The target is a bacterial protein containing a response regulatory domain, and the sequence used here may cover only that domain. The binder is a nanobody (VHH) of 118 residues.

Target sequence: MHRILIVSEEEFLCDVIRLSLAGMRADVRCAPGVAAMERLSRRMLFDLVIVVGTSLFFSGRDVVRILRPPGLRKPLVYVVAWQQAEQSVLSLLECGVDQYLTFPVSLQRLRMKVANDLNRQL

Starting nanobody sequence: QVKLEESGGGLVQAGGSLRLSCAASGRTSILVRMGWFRQTPGKERELVAAIYLDSGSTHYADSVKGRFTISRDNAKSTVYLQMNSLKPEDTAVYYCAADTPFGFNSYWGPGTQVTVSS

Predicted starting complex, target first:
């Protein structure tokens, strides 16, 4: 059973993503922000963290820096956000973000990517 | 539209204190986070401190932890940065910033100079 954390300031967006992952063999949790994410991360390990949106103050780069110990590949970090400039997306990927997906158009792709990345045999 | 305006910058001796203020005006109800960045010439802006306006949760750069405190007054749409035990390395232009979750909008103030002398 995989553990997935969704970090979203908007409860509705967390609920949408949780529903897109329904029926997977995974425990899916939500955190409303960085503080809750950090508290949960002290008590459990996640296989995947999905960050909804970007901001000046918090991004998928910050999740990689905070949660992924040097030399480890987990948790995987996805960013799901509205369409952005190509250079901004490339910058996130260069900093260790594993996937960037456009919301909401990419929700079916999100489910597929999650299944592939967590299982490797699907 | 949102406008941000900083105040409180100036010249101070090392070891001293300053308090910066950032007043937000306009459609301030759309803001979810505010904070402070700083920049020295030739370098990128770096995050100093941030606060979530609803919960009051705060985050600080390692270089300022324990010395700087960010706080908010939601009734005045204002955030503050209390800067104690200032060092010459804190010399920079300090910018107030804010952003929103839905509009992907960010807002910046014009900046205020902080100079810490030996």
């Amino acid at each position: 059973m995989h553990r997935i954390l969704i970090v979203s300031e908007e409860e509705f967006l967390c609920d949408v993503i949780r529903l897109s992952l329904a029926g997977m063999r995974a425990d899916v949790r939500c955190a409303p922000g960085v503080a809750a994410m950090e508290r949960l991360s002290r008590r459990m390990l996640f296989d995947l963290v999905i960050v909804v949106g970007t901001s000046l103050f918090f991004s998928g780069r910050d999740v990689v820096r905070i949660l992924r110990p040097p030399g480890l590949r987990k948790p995987l970090v996805y960013v799901v956000a509205w369409q952005q400039a190509e250079q901004s997306v490339l910058s996130l990927l260069e900093c260790g973000v594993d996937q960037y997906l456009t919301f909401p158009v990419s929700l079916q792709r999100l489910r597929m990517k999650v299944a592939n990345d967590l299982n490797r045999q699907l | 539209q949102v406008k941000l305006e900083e105040s409180g910058g100036g010249l101070v001796q090392a070891g001293g204190s300053l308090r910066l203020s950032c007043a937000a005006s306009g459609r301030t109800s759309i803001l979810v986070r505010m904070g402070w960045f700083r920049q020295t010439p030739g370098k990128e802006r770096e995050l100093v401190a941030a606060i979530y306006l609803d919960s009051g949760s705060t985050h600080y750069a390692d270089s300022v932890k324990g010395r700087f405190t960010i706080s908010r007054d939601n009734a005045k749409s204002t955030v503050y940065l209390q800067m104690n035990s200032l060092k010459p390395e804190d010399t920079a232009v300090y910018y107030c910033a804010a952003d929103t979750p839905f509009g992907f909008n960010s807002y910046w103030g014009p900046g205020t100079q902080v100079t810490v002398s030996s």

Numbering is sequential along each chain and follows no antibody scheme. The site consists mostly of target loop residues: the acidic E9 and E10, the stretch from G53 to F58, and W82. Strand residues S8 and V52 and helix residue L13 complete it. All structures are predicted, and the effect of each change on binding is judged by a model's score for the interface, without laboratory measurement.

In the starting design, binder R33 in CDR1 forms a salt bridge with target E9, and D99 in CDR3 hydrogen-bonds to target S55 and the L56 backbone. Binder F37, L47, A50, A97 and W108 lie against target L56, F57 or both. Every change is made in the binder, and each variant is compared with the baseline, the best design up to that point.

S106V, in CDR3, is predicted to be deleterious. The original serine rests against target L56, which valine might be expected to suit. The variant cannot be placed reliably on the target, however, so contacts offer no explanation.

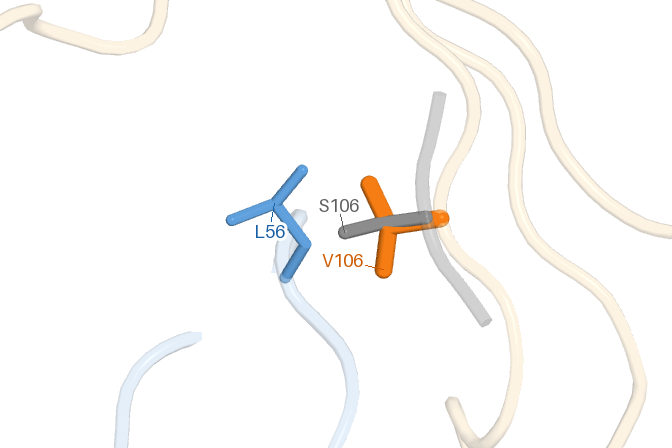
S106V is shown beside target L56, with the old side chain in gray, the new one in orange and target residues in blue. The close-ups each come from a single predicted structure, whose polar contacts are dashed; the description keeps to bonds found in a majority of the models.

D99E with F104K, both in CDR3, is superior by the score and becomes the baseline. The longer glutamate keeps the hydrogen bonds to target S55 and the L56 backbone, stays against F57, and adds close contact with S55 and L56. Lysine replaces phenylalanine against target W82, and binder F102 gains contact with target S8 and E9. The extra reach at 99 may seat the loop better, but the two changes are not tested separately.

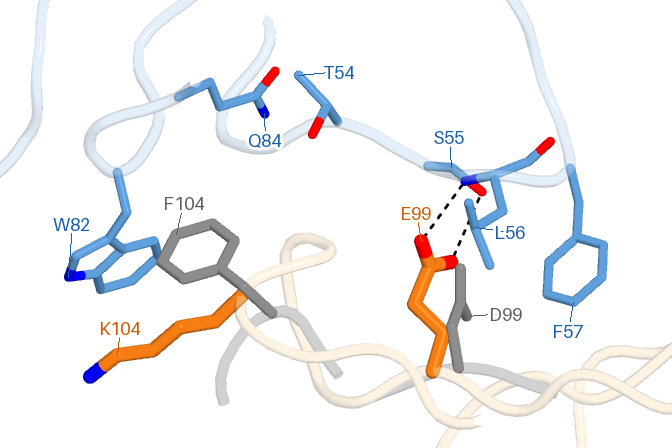
D99E and F104K are shown with target S55, L56, F57 and W82.

Combining R33N with S106T gives an inferior score. Asparagine still hydrogen-bonds to target E9 and touches F57, but the salt bridge and the hydrogen bond to S55 are gone. Threonine keeps the L56 contact, while binder E99 loses target L56 and binder F102 loses target S8. Removing the positive charge next to E9 is a plausible cause.

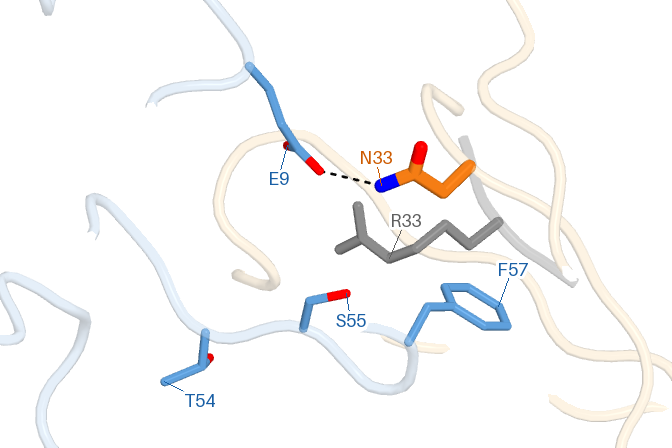
R33N is shown with target E9, S55 and F57.

R33Y with E99N is predicted to be strongly deleterious, and the model finds no dependable binding arrangement. The pair removes both the charge that meets target E9 and the carboxylate that bonds to S55 and the L56 backbone. Either loss could be responsible.

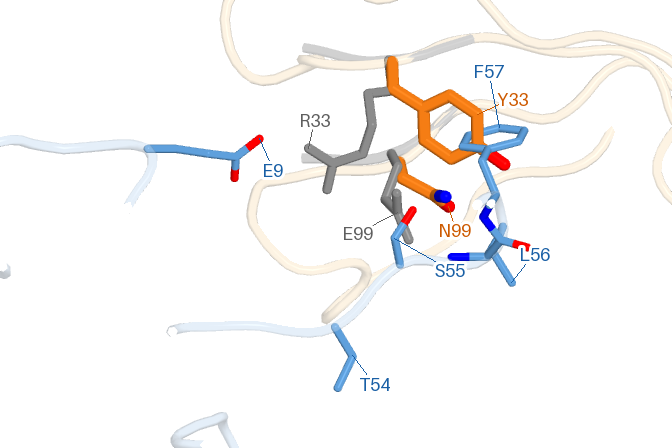
R33Y and E99N, laid onto the earlier design's pose, are shown with target E9, S55, L56 and F57.

The variant carrying V32A in CDR1 and A98T in CDR3 is inferior by the score. The original residues only graze target E9 and F57, respectively, and neither replacement makes a consistent contact. Binder F102 also loses target S8. These small losses explain little, and an indirect effect on loop shape is possible.

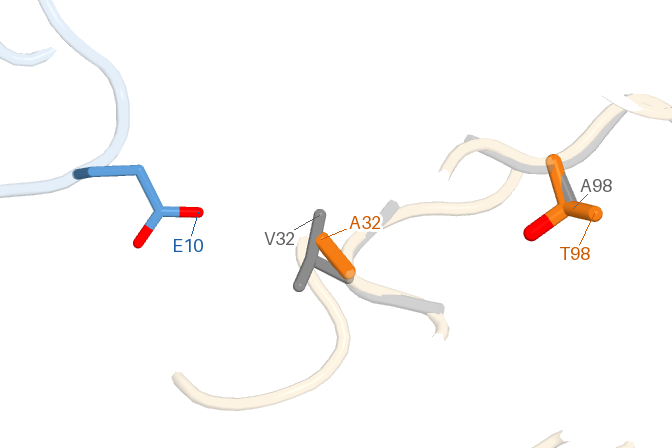
V32A and A98T are shown with target E10, with the old binder laid onto the new pose.

For E99W with G103T, the predicted effect is strongly deleterious, and the position of the binder becomes uncertain. Tryptophan is much bulkier than glutamate and lacks its hydrogen-bond acceptors. Binder G103 makes a backbone-to-backbone hydrogen bond with target T54, which a branched residue could disturb.

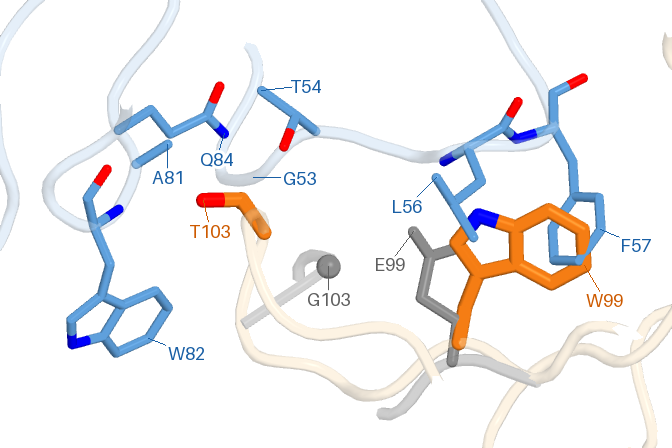
E99W and G103T, laid onto the earlier design's pose, are shown with target T54, L56, F57 and W82.

S106V, now on the baseline containing E99 and K104, is predicted to be neutral. Valine makes only marginal contact with target L56, so its added hydrophobic surface appears to go unused. The earlier penalty does not recur, suggesting that it depends on the surrounding sequence.

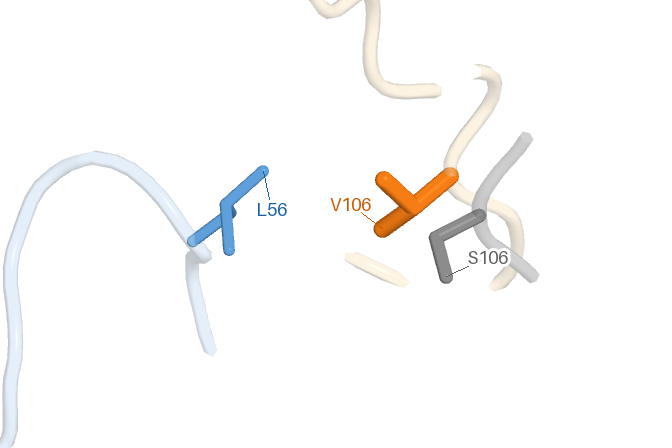
S106V is shown next to target L56.

E99R with G103D is far inferior by the score and yields no reliable complex. Arginine puts hydrogen-bond donors where glutamate accepts a bond from the target L56 backbone. Aspartate adds a charged side chain where the binder backbone meets target T54. Both are plausible liabilities.

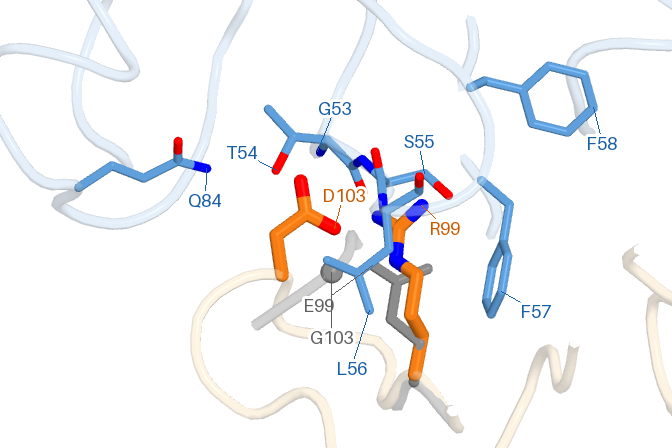
E99R and G103D, laid onto the earlier design's pose, are shown with target T54, S55, L56 and F57.

V32I together with F102M is predicted to be beneficial, and both changes are carried forward. The larger isoleucine turns a glancing contact with target E9 into a firmer one. Methionine keeps the backbone hydrogen bonds from position 102 to target E9 and T54, along with contacts to E10, L13 and V52. It gives up packing with S8, E9 and G53 and reaches W82. A flexible chain may fit here more easily than a ring, although the gain could come from either change.

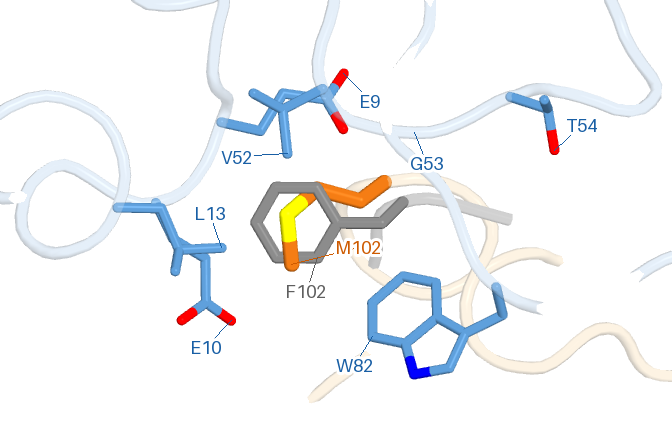
F102M is shown with target E9, E10, L13, V52, T54 and W82.

R33E with the CDR2 change Y52S scores far below the baseline. Glutamate still touches target F57, but it places a negative charge near E9, replacing the salt bridge with likely repulsion, and the bond to S55 is lost. Serine gives up only the tyrosine's faint contacts with target E9 and V34, making charge reversal the likelier cause.

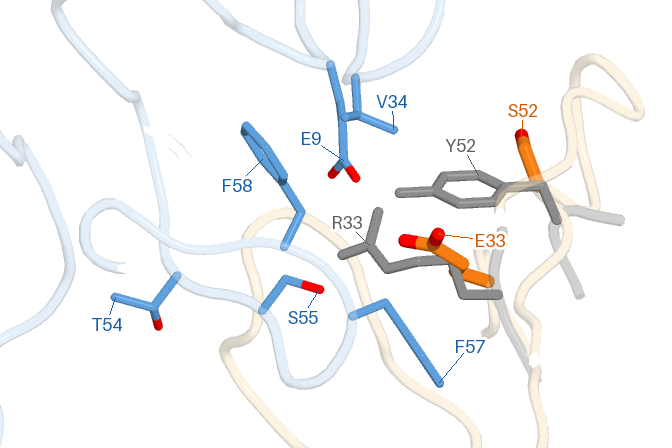
R33E and Y52S are shown with target E9, V34, S55 and F57.

Pairing I30S in CDR1 with S106V leaves the score essentially unchanged, and neither is retained. Position 30 has no persistent target contact with either side chain. Valine lies against target L56 as serine does, while binder E99 loses its packing with L56 at no evident cost.

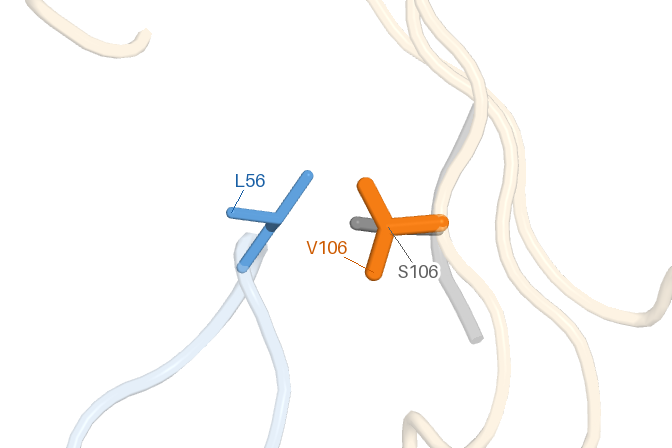
S106V is shown alongside target L56.

Y52K with M102G is superior by the score and forms the next baseline. Lysine makes no lasting contact with the target. Glycine gives up the side-chain contacts with target E10, L13, V52 and W82 but retains both backbone hydrogen bonds, to E9 and T54. Binder E99 again loses packing with L56. The contacts do not explain the gain, though they suggest that a large side chain at 102 is dispensable.

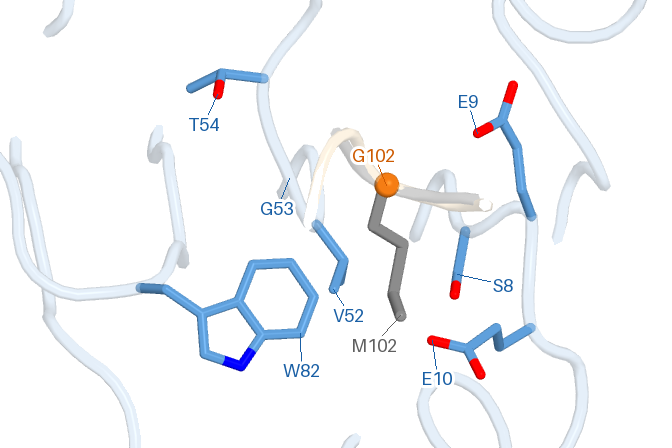
M102G is shown with target E9, E10, V52, T54 and W82.

A97I, in CDR3, is predicted to be deleterious. Isoleucine touches target F57 as alanine does, but binder S106 loses its contact with target L56. The space around F57 may be too tight for the extra bulk.

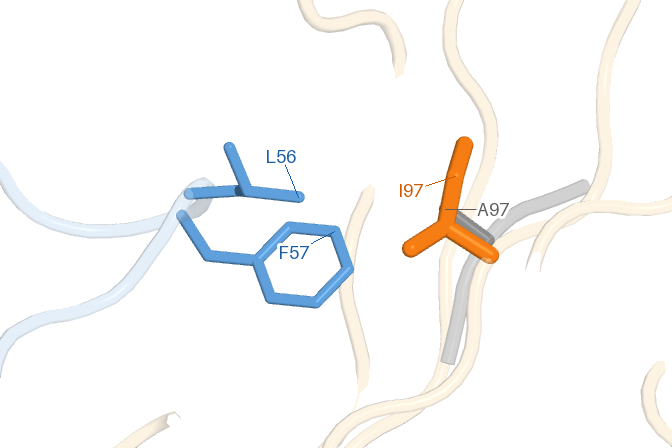
A97I is shown with target L56 and F57.

R33E alone is far inferior by the score, and no trustworthy pose emerges. In the baseline, arginine pairs with target E9 and lies against F57. This variant shows that the reversal is enough for a large predicted penalty, consistent with repulsion from E9.

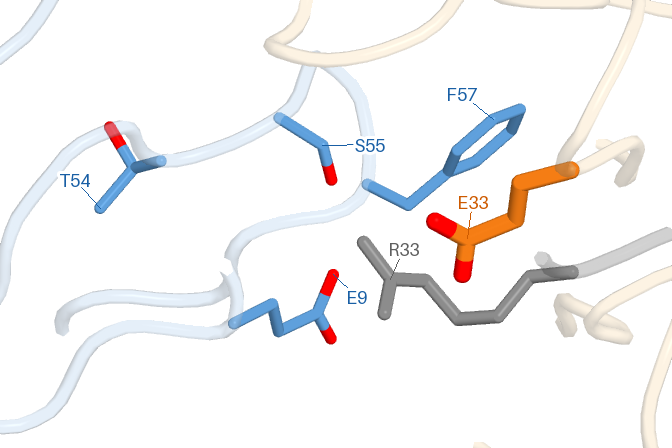
R33E is shown with target E9, S55 and F57.

The CDR3 pair E99S and P101L is predicted to be strongly deleterious. Serine still touches target F57 but loses the hydrogen bonds to S55 and the L56 backbone, probably because it is too short. Leucine keeps proline's contact with target E10. The backbone bonds from binder G102 to target E9 and T54, and from G103 to T54, all disappear. Losing either the glutamate anchor or proline's rigidity could displace the loop.

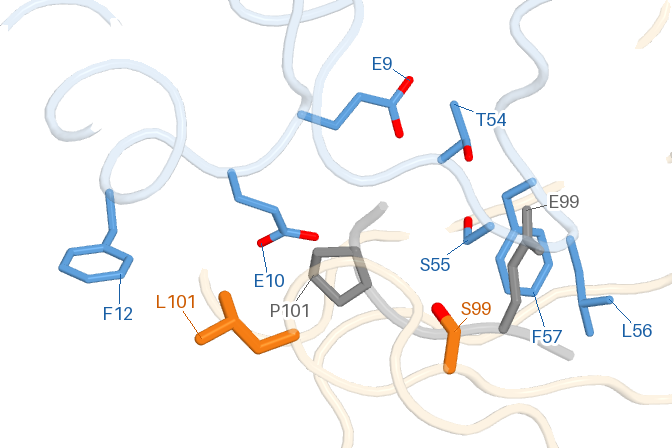
E99S and P101L are shown with target E9, E10, T54, S55, L56 and F57.

R33N with S106T, repeated on the current baseline, is inferior by a wide margin. Asparagine now touches only target F57, and binder G102 loses its backbone bond to E9. Threonine maintains the L56 contact, so weaker engagement of E9 is again the likelier explanation.

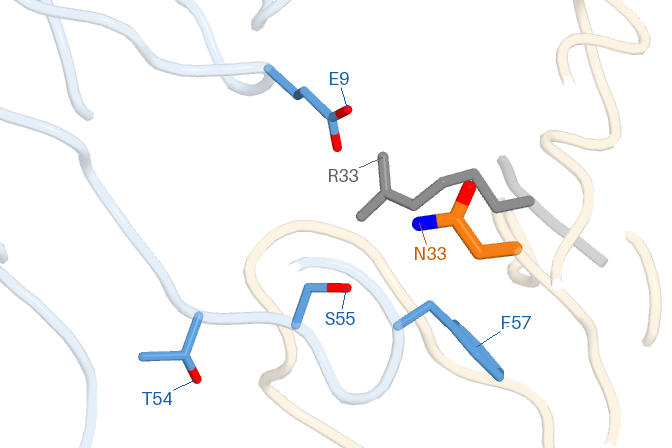
R33N is shown among target E9, T54, S55 and F57.

G103A is predicted to be neutral and is not retained. The backbone hydrogen bond to target T54 persists, indicating room for a methyl group and no strict need for glycine.

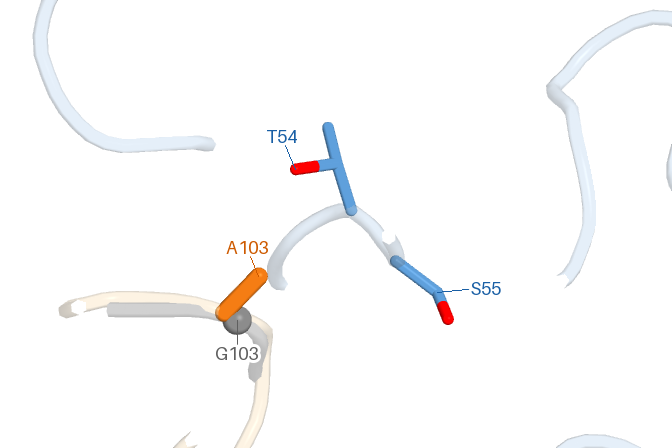
G103A is shown with target T54 and S55.

G102T is predicted to be beneficial and is kept. Threonine preserves the backbone bonds to target E9 and T54, restores contact with E10 and V52, and adds a hydrogen bond to W82. Its methyl and hydroxyl groups appear to suit this partly polar, partly hydrophobic spot.

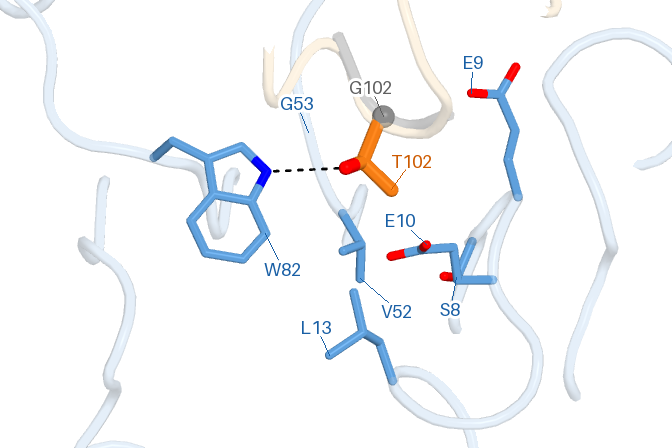
G102T is shown with target E9, E10, V52 and W82.

This variant is the best overall. It differs from the start by V32I, Y52K, D99E, F102T and F104K, is far superior to it by the score, and has a confidently predicted interface.

Final nanobody sequence: QVKLEESGGGLVQAGGSLRLSCAASGRTSILIRMGWFRQTPGKERELVAAIKLDSGSTHYADSVKGRFTISRDNAKSTVYLQMNSLKPEDTAVYYCAAETPTGKNSYWGPGTQVTVSS

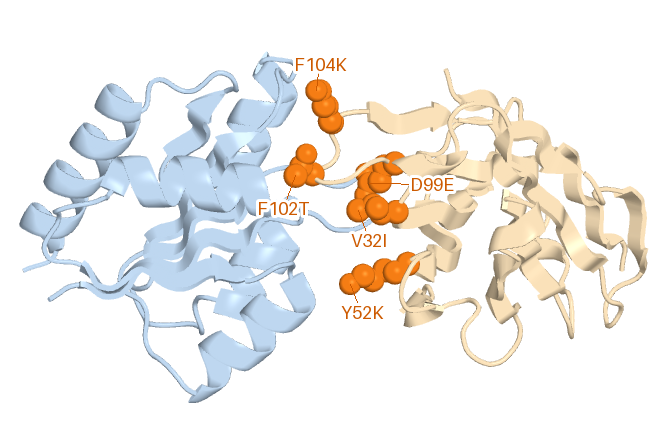
The final complex is shown with the target in pale blue, the binder in pale orange and the side chains that differ from the start as orange spheres.

For this target, the predictions favor arginine at binder position 33 to pair with target E9, and glutamate at 99 to accept hydrogen bonds from target S55 and the L56 backbone. They also favor a CDR3 backbone that bonds to target T54 through positions 102 and 103 and to E9 through 102. Threonine is preferred at 102, where it also reaches target W82, and either glycine or alanine serves at 103. Binder F37, L47, A50, A97 and W108 form the hydrophobic surface for target L56 and F57, although only position 97 is varied. The best design also has I32, K52 and K104, whose individual contributions are unresolved, while valine at 106 offers no predicted gain. The predictions disfavor a negative charge at 33 and the bulk of isoleucine at 97. On the evidence of paired changes, they also disfavor neutral residues at 33 and tryptophan, arginine, asparagine or serine at 99.